Side-chain swaps in a minibinder against a Nocardiopsaceae amidase

The target was N-acetylmuramoyl-L-alanine amidase from Nocardiopsaceae, possibly a single domain of it: MVNIVSRADWGARKPRNRTTTTWSSRTEFVVHYSEGPTTQTPRQIQDFHMDGNGWSDIGYNFLVAADGTVYEGRGWLVIGAHASNHNTAGIGVCFIGRDGDATAAVRDSIREMYEEALRLGENELDKLGHRDVNSTDCPGDDLYAWVREGMPASGSGGAA

The starting design was a 71-residue minibinder: QRLSELSPEKLEEALWYPRMLKRDDAVAAEVEARRARRGGAAPSPDDRDFLPPPGAPSFAERFRRQVESLL

This is the structural model for those sequences.
Amino acid sequence: MVNIVSRADWGARKPRNRTTTTWSSRTEFVVHYSEGPTTQTPRQIQDFHMDGNGWSDIGYNFLVAADGTVYEGRGWLVIGAHASNHNTAGIGVCFIGRDGDATAAVRDSIREMYEEALRLGENELDKLGHRDVNSTDCPGDDLYAWVREGMPASGSGGAA
Amino acid sequence: QRLSELSPEKLEEALWYPRMLKRDDAVAAEVEARRARRGGAAPSPDDRDFLPPPGAPSFAERFRRQVESLL
Repeated sequence: MVNIVSRADWGARKPRNRTTTTWSSRTEFVVHYSEGPTTQTPRQIQDFHMDGNGWSDIGYNFLVAADGTVYEGRGWLVIGAHASNHNTAGIGVCFIGRDGDATAAVRDSIREMYEEALRLGENELDKLGHRDVNSTDCPGDDLYAWVREGMPASGSGGAA
Repeated sequence: QRLSELSPEKLEEALWYPRMLKRDDAVAAEVEARRARRGGAAPSPDDRDFLPPPGAPSFAERFRRQVESLL
């Protein structure tokens, strides 16, 4: 079970609209980065998506800060706005940072969210970076290489 | 200058914002082009949120509003 900072706890705005899907539709786990400073907050990204882009809500399903903290975005079963043609099938998880900023804590948290999605859902999930499904550099070369390796657990398995 | 009055955090946001606006406007344009190739059908639920609402302000207006909101 992963500890997730709720929308209420980080001060999320209410979505303008929500469209839900089902676990049977979720077949992809798509990793992103914000390509911004690691000091960005989920609320700053939400404000950009809602006020700058006019979207219904923060686009990502979940976000991960540089210290490994996981934040609730749209959540498990709301259709995101993170990857064109892949928002229904894909659970989008965004690392808040730039290429090279992801730490072991970030990678461990992303992997734990993938494992939680498998536990909660009905399907195997393709492990993807955003660049696998759209024309983009996202999620940067460093984090993407880790995704392509299958999101391995940190090398300190039993250490904690 | 007005930007020089921003805290470091707000300045980082102000610099990030226009770059991401350009990126996301390009996504909206691609979604719209795809719709046009399919005869202008309503956007799928998958892409609906990527299209700006009718009458949405221009890039320049959205960037200006963002900077003003940070001041």

The site comprised a target helix bearing Phe48 and several nearby loops. The binder's first helix laid Trp16, Tyr17, Met20 and Leu21 against target Phe48. A binder loop carrying Asp46, Asp49 and Phe50 met target Trp55, Ser56, Arg74 and the stretch from Ala81 to Thr88, while Arg62 on the binder's second helix reached target Gly52. All structures and binding effects were computed predictions, not measurements.

The D47E+Q66M design was superior to the start by the score and became the parent sequence. In the binder loop, Asp47 had grazed target Ser84 and Asn85, and Glu47 grazed only Asn85. Position 66, on the second helix, made no stable contact with either side chain, and binder Asp46 lost hydrogen bonds to the backbone of target Asn85 and His86. These contacts did not explain the gain.

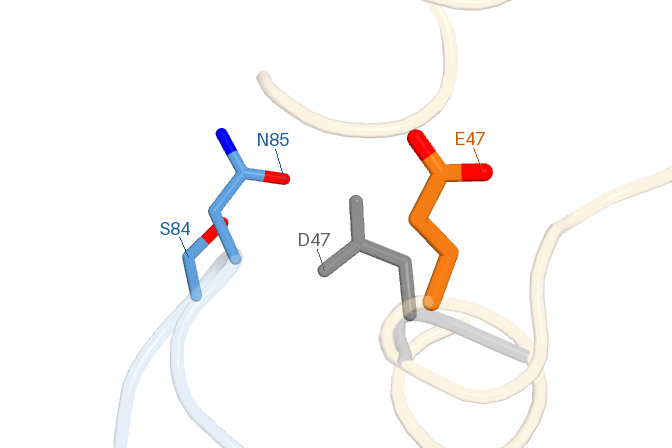
The D47E swap, with the old side chain in gray, the new one in orange, and target Ser84 and Asn85 in blue. Each close-up shows one of several predicted models, with close polar atoms joined by dashes; the text goes by what most predictions agree on, which may be fewer bonds.

K22P+R23K was far inferior by the score. Neither Lys22 nor Arg23, both on the binder's first helix, had held a lasting contact, yet the design could not be placed reliably on the target. Proline lacks the backbone hydrogen that a helix needs, so damage to the fold was a plausible cause.

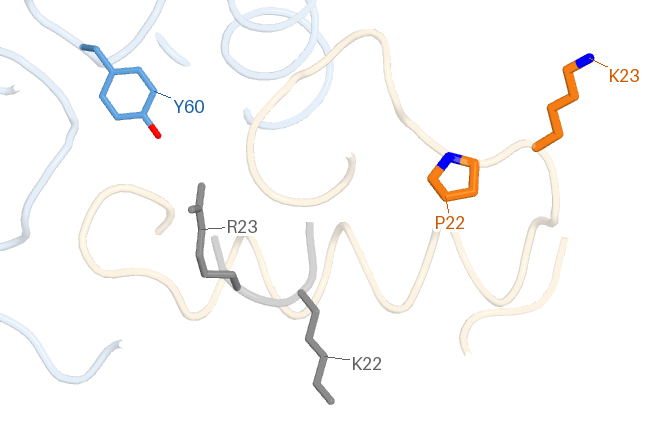
K22P+R23K laid onto the parent's pose, with target Tyr60.

E12L+R19D was also far inferior, and its binding mode was uncertain. On the first helix, Glu12 had rested against target Pro37 and formed a salt bridge with target Arg98, while Arg19 had hydrogen-bonded to the backbone of target Glu35. Leucine cannot form that bridge, and aspartate may have been repelled by Glu35, but the two effects were not separated.

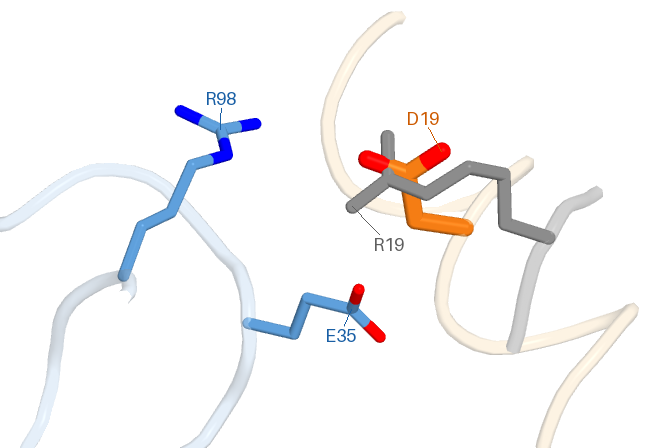
R19D with target Glu35 and Arg98.

K22P alone proved far inferior to the parent sequence and again gave no dependable complex. The proline was therefore enough to account for the earlier paired result. Since binder Lys22 had no stable target partner, the likely cost lay in distorting the helix just beyond its contact residues.

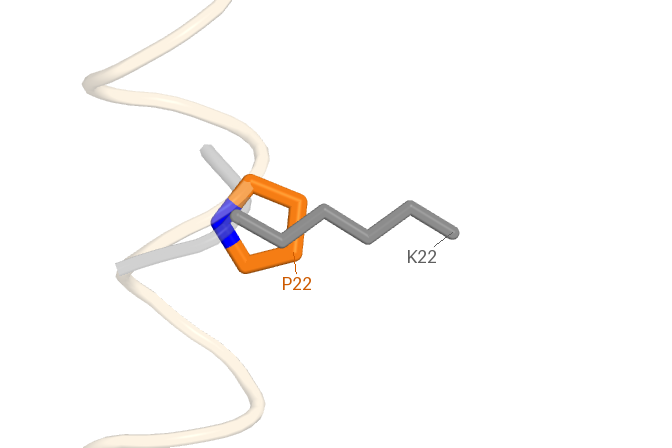
K22P, with no target residue near enough to be drawn.

R19Y was far superior by the score and was carried forward. Binder Arg19 had bonded to the backbone of target Glu35 but lay near the positive charge of target Arg98. Tyr19 both hydrogen-bonded to Glu35 and lay against it. Binder Trp16 gained a bond to the Glu35 backbone, and binder Glu13 and Met66 gained packing against target Gln44 and Asp47, respectively. Reduced repulsion and a closer fit may both have contributed.

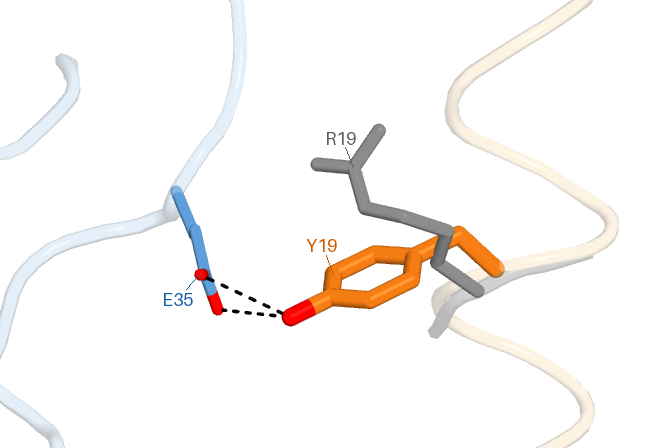
R19Y with target Glu35.

E13Q+D24A came out about level with the parent sequence and was not kept. On the first helix, Gln13 reproduced the glutamate's contacts with target Gln40 and Gln44. Binder Ala24 still touched target Asn53 but lacked the aspartate's hydrogen bond to it and its contact with target Trp55. Those interactions appeared dispensable, unless the swaps offset each other.

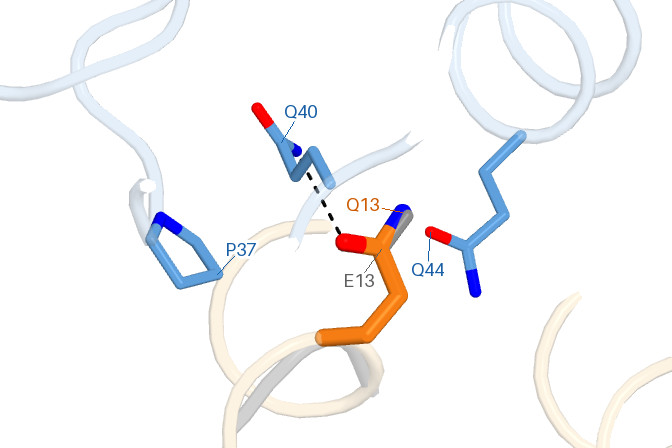
E13Q with target Pro37, Gln40 and Gln44.

By the score, Y17I+D46S was far inferior. Binder Tyr17 had leaned on target Phe48, which Ile17 scarcely reached. In the binder loop, Ser46 kept hydrogen bonds to target Asn87 but lost the aspartate's bonds to target Thr88 and its packing against Asn85 and Asn87. Each smaller side chain thinned a different patch, and either could have been responsible.

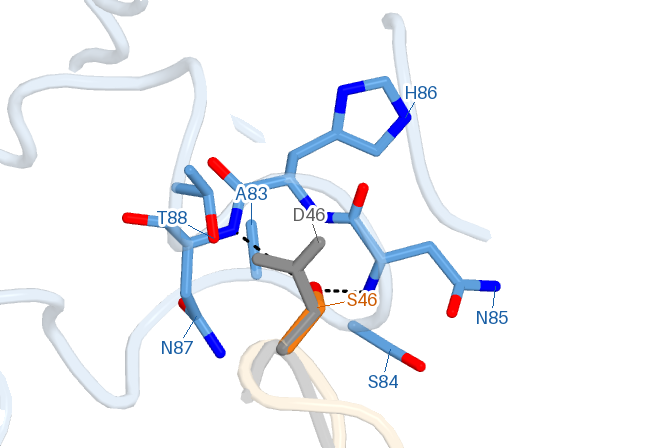
D46S with the target loop from Ala83 to Thr88.

The single swap M20S was far inferior, leaving no trustworthy placement on the target. Binder Met20 had sat against target Phe48, amid the contact face of the first helix. A short, polar serine probably could not cover the aromatic ring as the long, nonpolar methionine had.

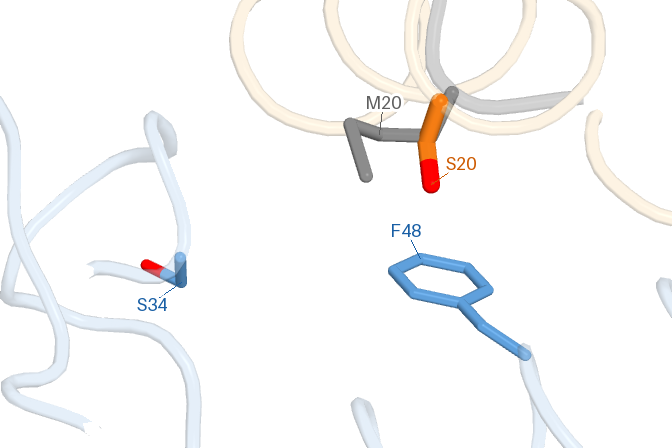
M20S with target Ser34 and Phe48.

D46N+F50L was inferior by a wide margin, and its bound arrangement was unresolved. Binder Phe50 had nestled among target Trp55, Ala81 to Ser84, and Asn87, a surface that leucine may fill poorly. Binder Asp46 had hydrogen-bonded to target Asn87 and Thr88, and asparagine replaces one of its acceptor oxygens with a donor group. Either change could have unseated the loop.

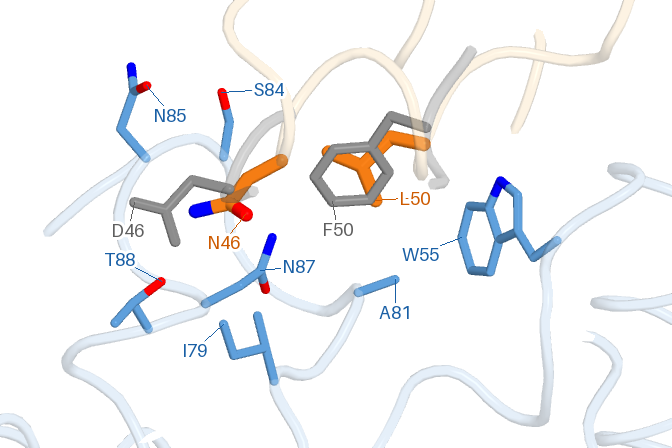
D46N+F50L with target residues including Trp55, Ala81, Asn87 and Thr88.

With D49K+F50W, the design was again far inferior and could not be positioned with confidence. Binder Asp49 had formed a salt bridge with target Arg74 and hydrogen bonds with target Trp55 and Ser56. Lysine would bring a like charge toward Arg74, and tryptophan might crowd the space occupied by binder Phe50, although neither idea was tested alone.

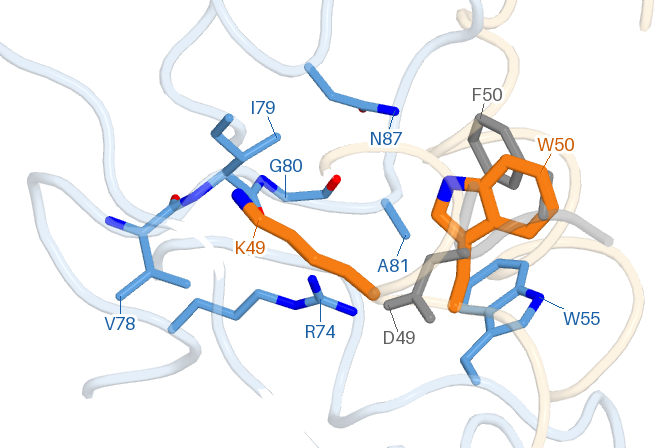
D49K+F50W laid onto the parent's pose, with target residues including Trp55, Arg74, Ala81 and Asn87.

E13Q+D49A was far inferior by the score. Binder Gln13 again preserved the glutamate's contacts. Ala49, however, touched only target Ala81, giving up the links to target Trp55, Ser56 and Arg74, and the hydrogen bonds of binder Asp46 rearranged. Because E13Q had earlier been part of a neutral pair, loss of the Asp49 network was the likelier cause.

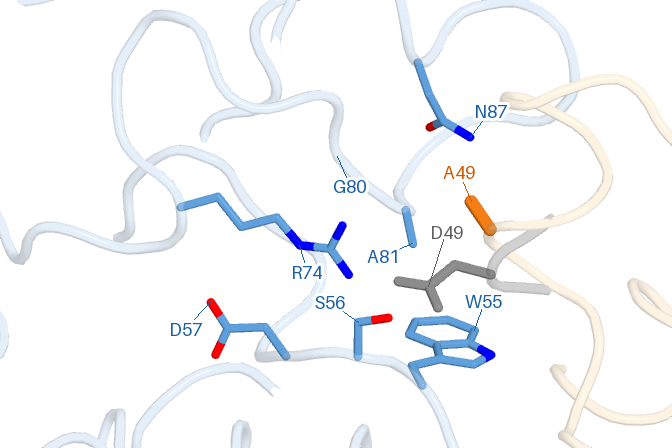
D49A with target residues including Trp55, Ser56, Arg74 and Ala81.

Y19R+D24A was superior by the score and became the parent sequence. The restored binder Arg19 bonded to the backbone of target Glu35, now without its close approach to target Arg98. Binder Ala24 retained only packing against target Asn53, and binder Asp49 gained contact with target Ala81. The contacts that binder Trp16 and Met66 had acquired with R19Y disappeared. This design differed from the D47E+Q66M design only by D24A, suggesting that alanine helped when position 19 was arginine, perhaps by stabilizing the helix. The contacts did not fully explain why the tyrosine could now be given up.

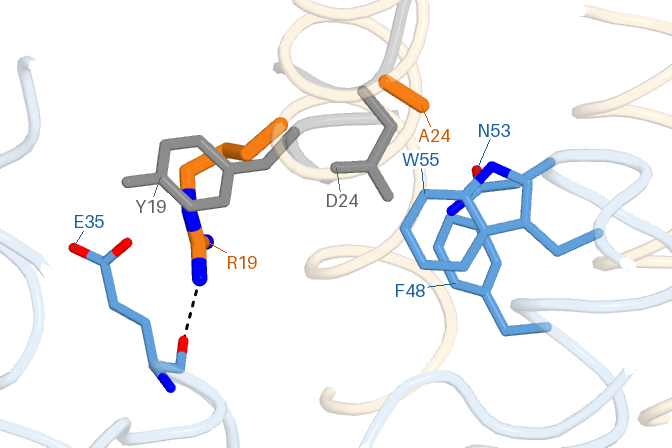
Y19R+D24A with target Glu35, Phe48, Asn53 and Trp55.

M20G+L21M was inferior to the new parent sequence. Binder Met21 met target Phe48 and Gly52 as leucine had, whereas Gly20 only brushed Phe48 and Asn53. Binder Arg19 lost its bond to target Glu35, although binder Trp16 gained contacts with target Ser34 and Glu35. As with M20S, poorer coverage of Phe48 was a reasonable explanation, but the contacts did not show why this loss was milder.

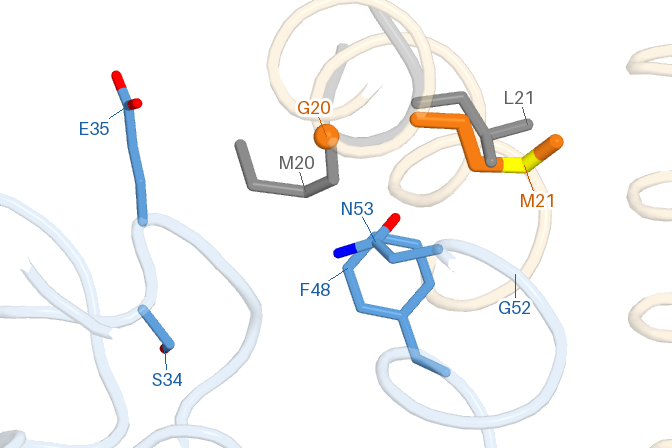
M20G+L21M with target Ser34, Glu35, Phe48, Gly52 and Asn53.

R23E left the score essentially unchanged and was not adopted. In this parent, binder Arg23 formed a salt bridge with target Glu35, and the swap put two negative charges near each other instead. Meanwhile, binder Asp46 regained bonds to the backbone of target Asn85 and His86. Either the bridge was worth little or the loop compensated for it.

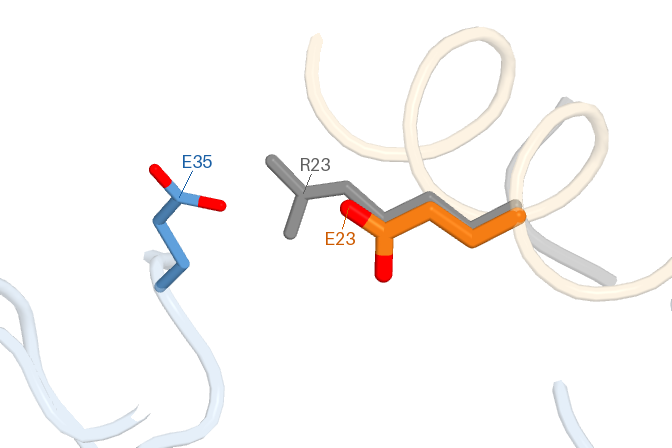
R23E with target Glu35.

The Y17W+R19S design was far inferior. Binder Trp17 kept contact with target Phe48 and extended to Gly52, but Ser19 no longer engaged the target. Despite small contact gains at binder Trp16 and Arg62, binder Met66 lost the packing it had in this parent against target Phe48, Asp51 and Gly52. The larger ring may have displaced the methionine, or the serine may have been too short to reach target Glu35.

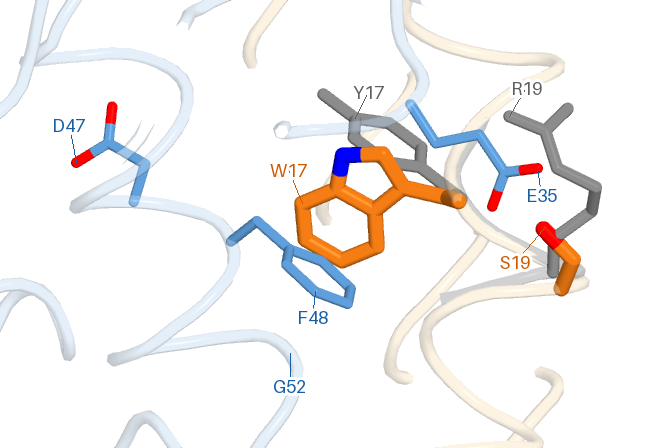
Y17W+R19S with target Glu35, Asp47, Phe48 and Gly52.

R62K was far inferior by the score. Lysine kept the charge and the hydrogen bond to the backbone of target Gly52, and even added packing there. The losses lay elsewhere, as binder Met66 left target Phe48 and Asp51, and binder Glu13 left target Gln44. Arginine's broader guanidinium group may have helped hold the helices in position.

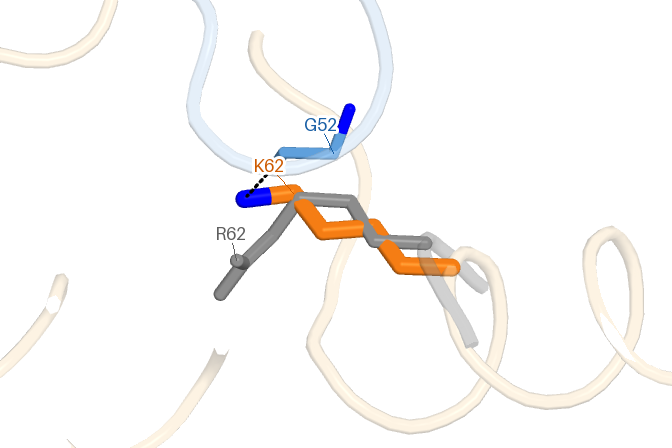
R62K with target Gly52.

A24M+D46N produced a far inferior design with no credible bound model. Methionine may have been too bulky where binder Ala24 met target Asn53, and asparagine may have disturbed the bonds from binder Asp46 to target Asn87 and Thr88. Every design that replaced Asp46 fared badly, though each carried a second swap.

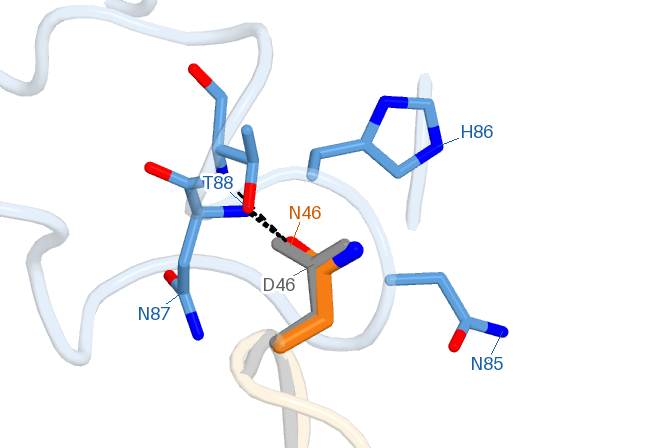
D46N with target Asn85, His86, Asn87 and Thr88.

For E12I+P53Q, the outcome was far inferior to the parent sequence. Binder Ile12 lay against target Pro37 and Arg98 but could not replace the glutamate's salt bridge. In the binder loop, Gln53 skimmed target Gly54 much as proline had. Binder Glu13 and Asp49 also lost packing against target Gln44 and Ala81, respectively. The missing charge pair or a more flexible loop could have accounted for the drop.

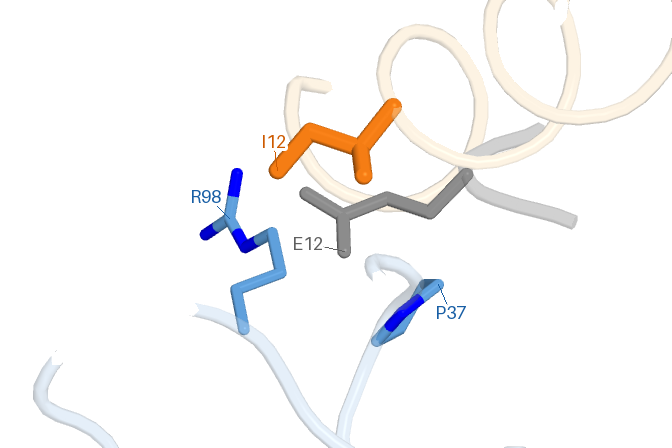
E12I with target Pro37 and Arg98.

E12D+L21Q was likewise far inferior by the score. The shorter binder Asp12 kept the bridge to target Arg98 but lost target Pro37, and polar Gln21 made only glancing contact where leucine had covered target Phe48 and Gly52. Binder Glu13 and Asp49 shed contacts too, while binder Arg62 gained some. Keeping the charge pair was not enough, probably because nonpolar packing had weakened at one or both positions.

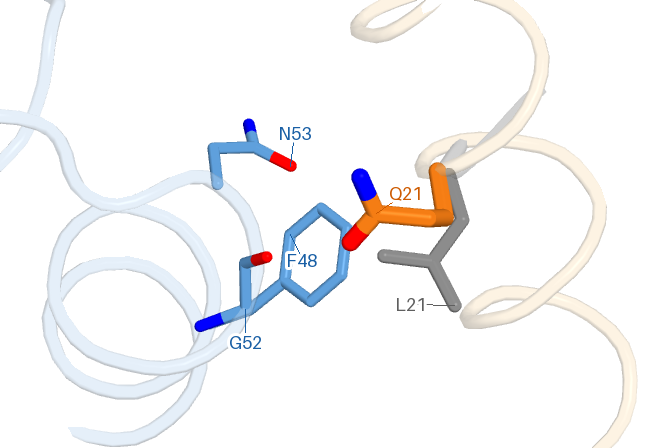
L21Q with target Phe48, Gly52 and Asn53.

The best design overall came from Y19R+D24A. It differed from the start by D24A+D47E+Q66M, was far superior to it by the score, and had a confidently predicted interface.

Its sequence was: QRLSELSPEKLEEALWYPRMLKRADAVAAEVEARRARRGGAAPSPDERDFLPPPGAPSFAERFRRMVESLL

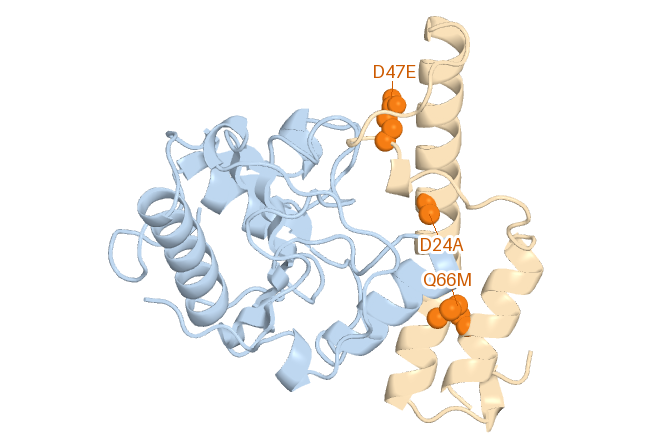
The whole final complex, with the target in pale blue, the binder in pale orange, and the side chains changed by D24A+D47E+Q66M as orange spheres.

Overall, the predictions favored a binder that covered target Phe48 with large nonpolar or aromatic side chains: Trp16, Tyr17, Met20 and Leu21 on an unbroken helix, joined by Met66. They also favored a binder loop with Asp46 facing target Asn87 and Thr88, Asp49 facing target Ser56 and Arg74, and Phe50 against target Trp55, although this evidence came from paired swaps. Around these patches, the preferred binder residues were glutamate at 12 for target Pro37 and Arg98, arginine or tyrosine at 19 to reach target Glu35, a small alanine at 24 alongside Arg19, and arginine rather than lysine at 62. Binder positions 13 and 23 appeared tolerant of the changes tried. The predictions weighed against proline within the first helix, small or polar side chains over target Phe48, and designs that removed either loop aspartate at 46 or 49.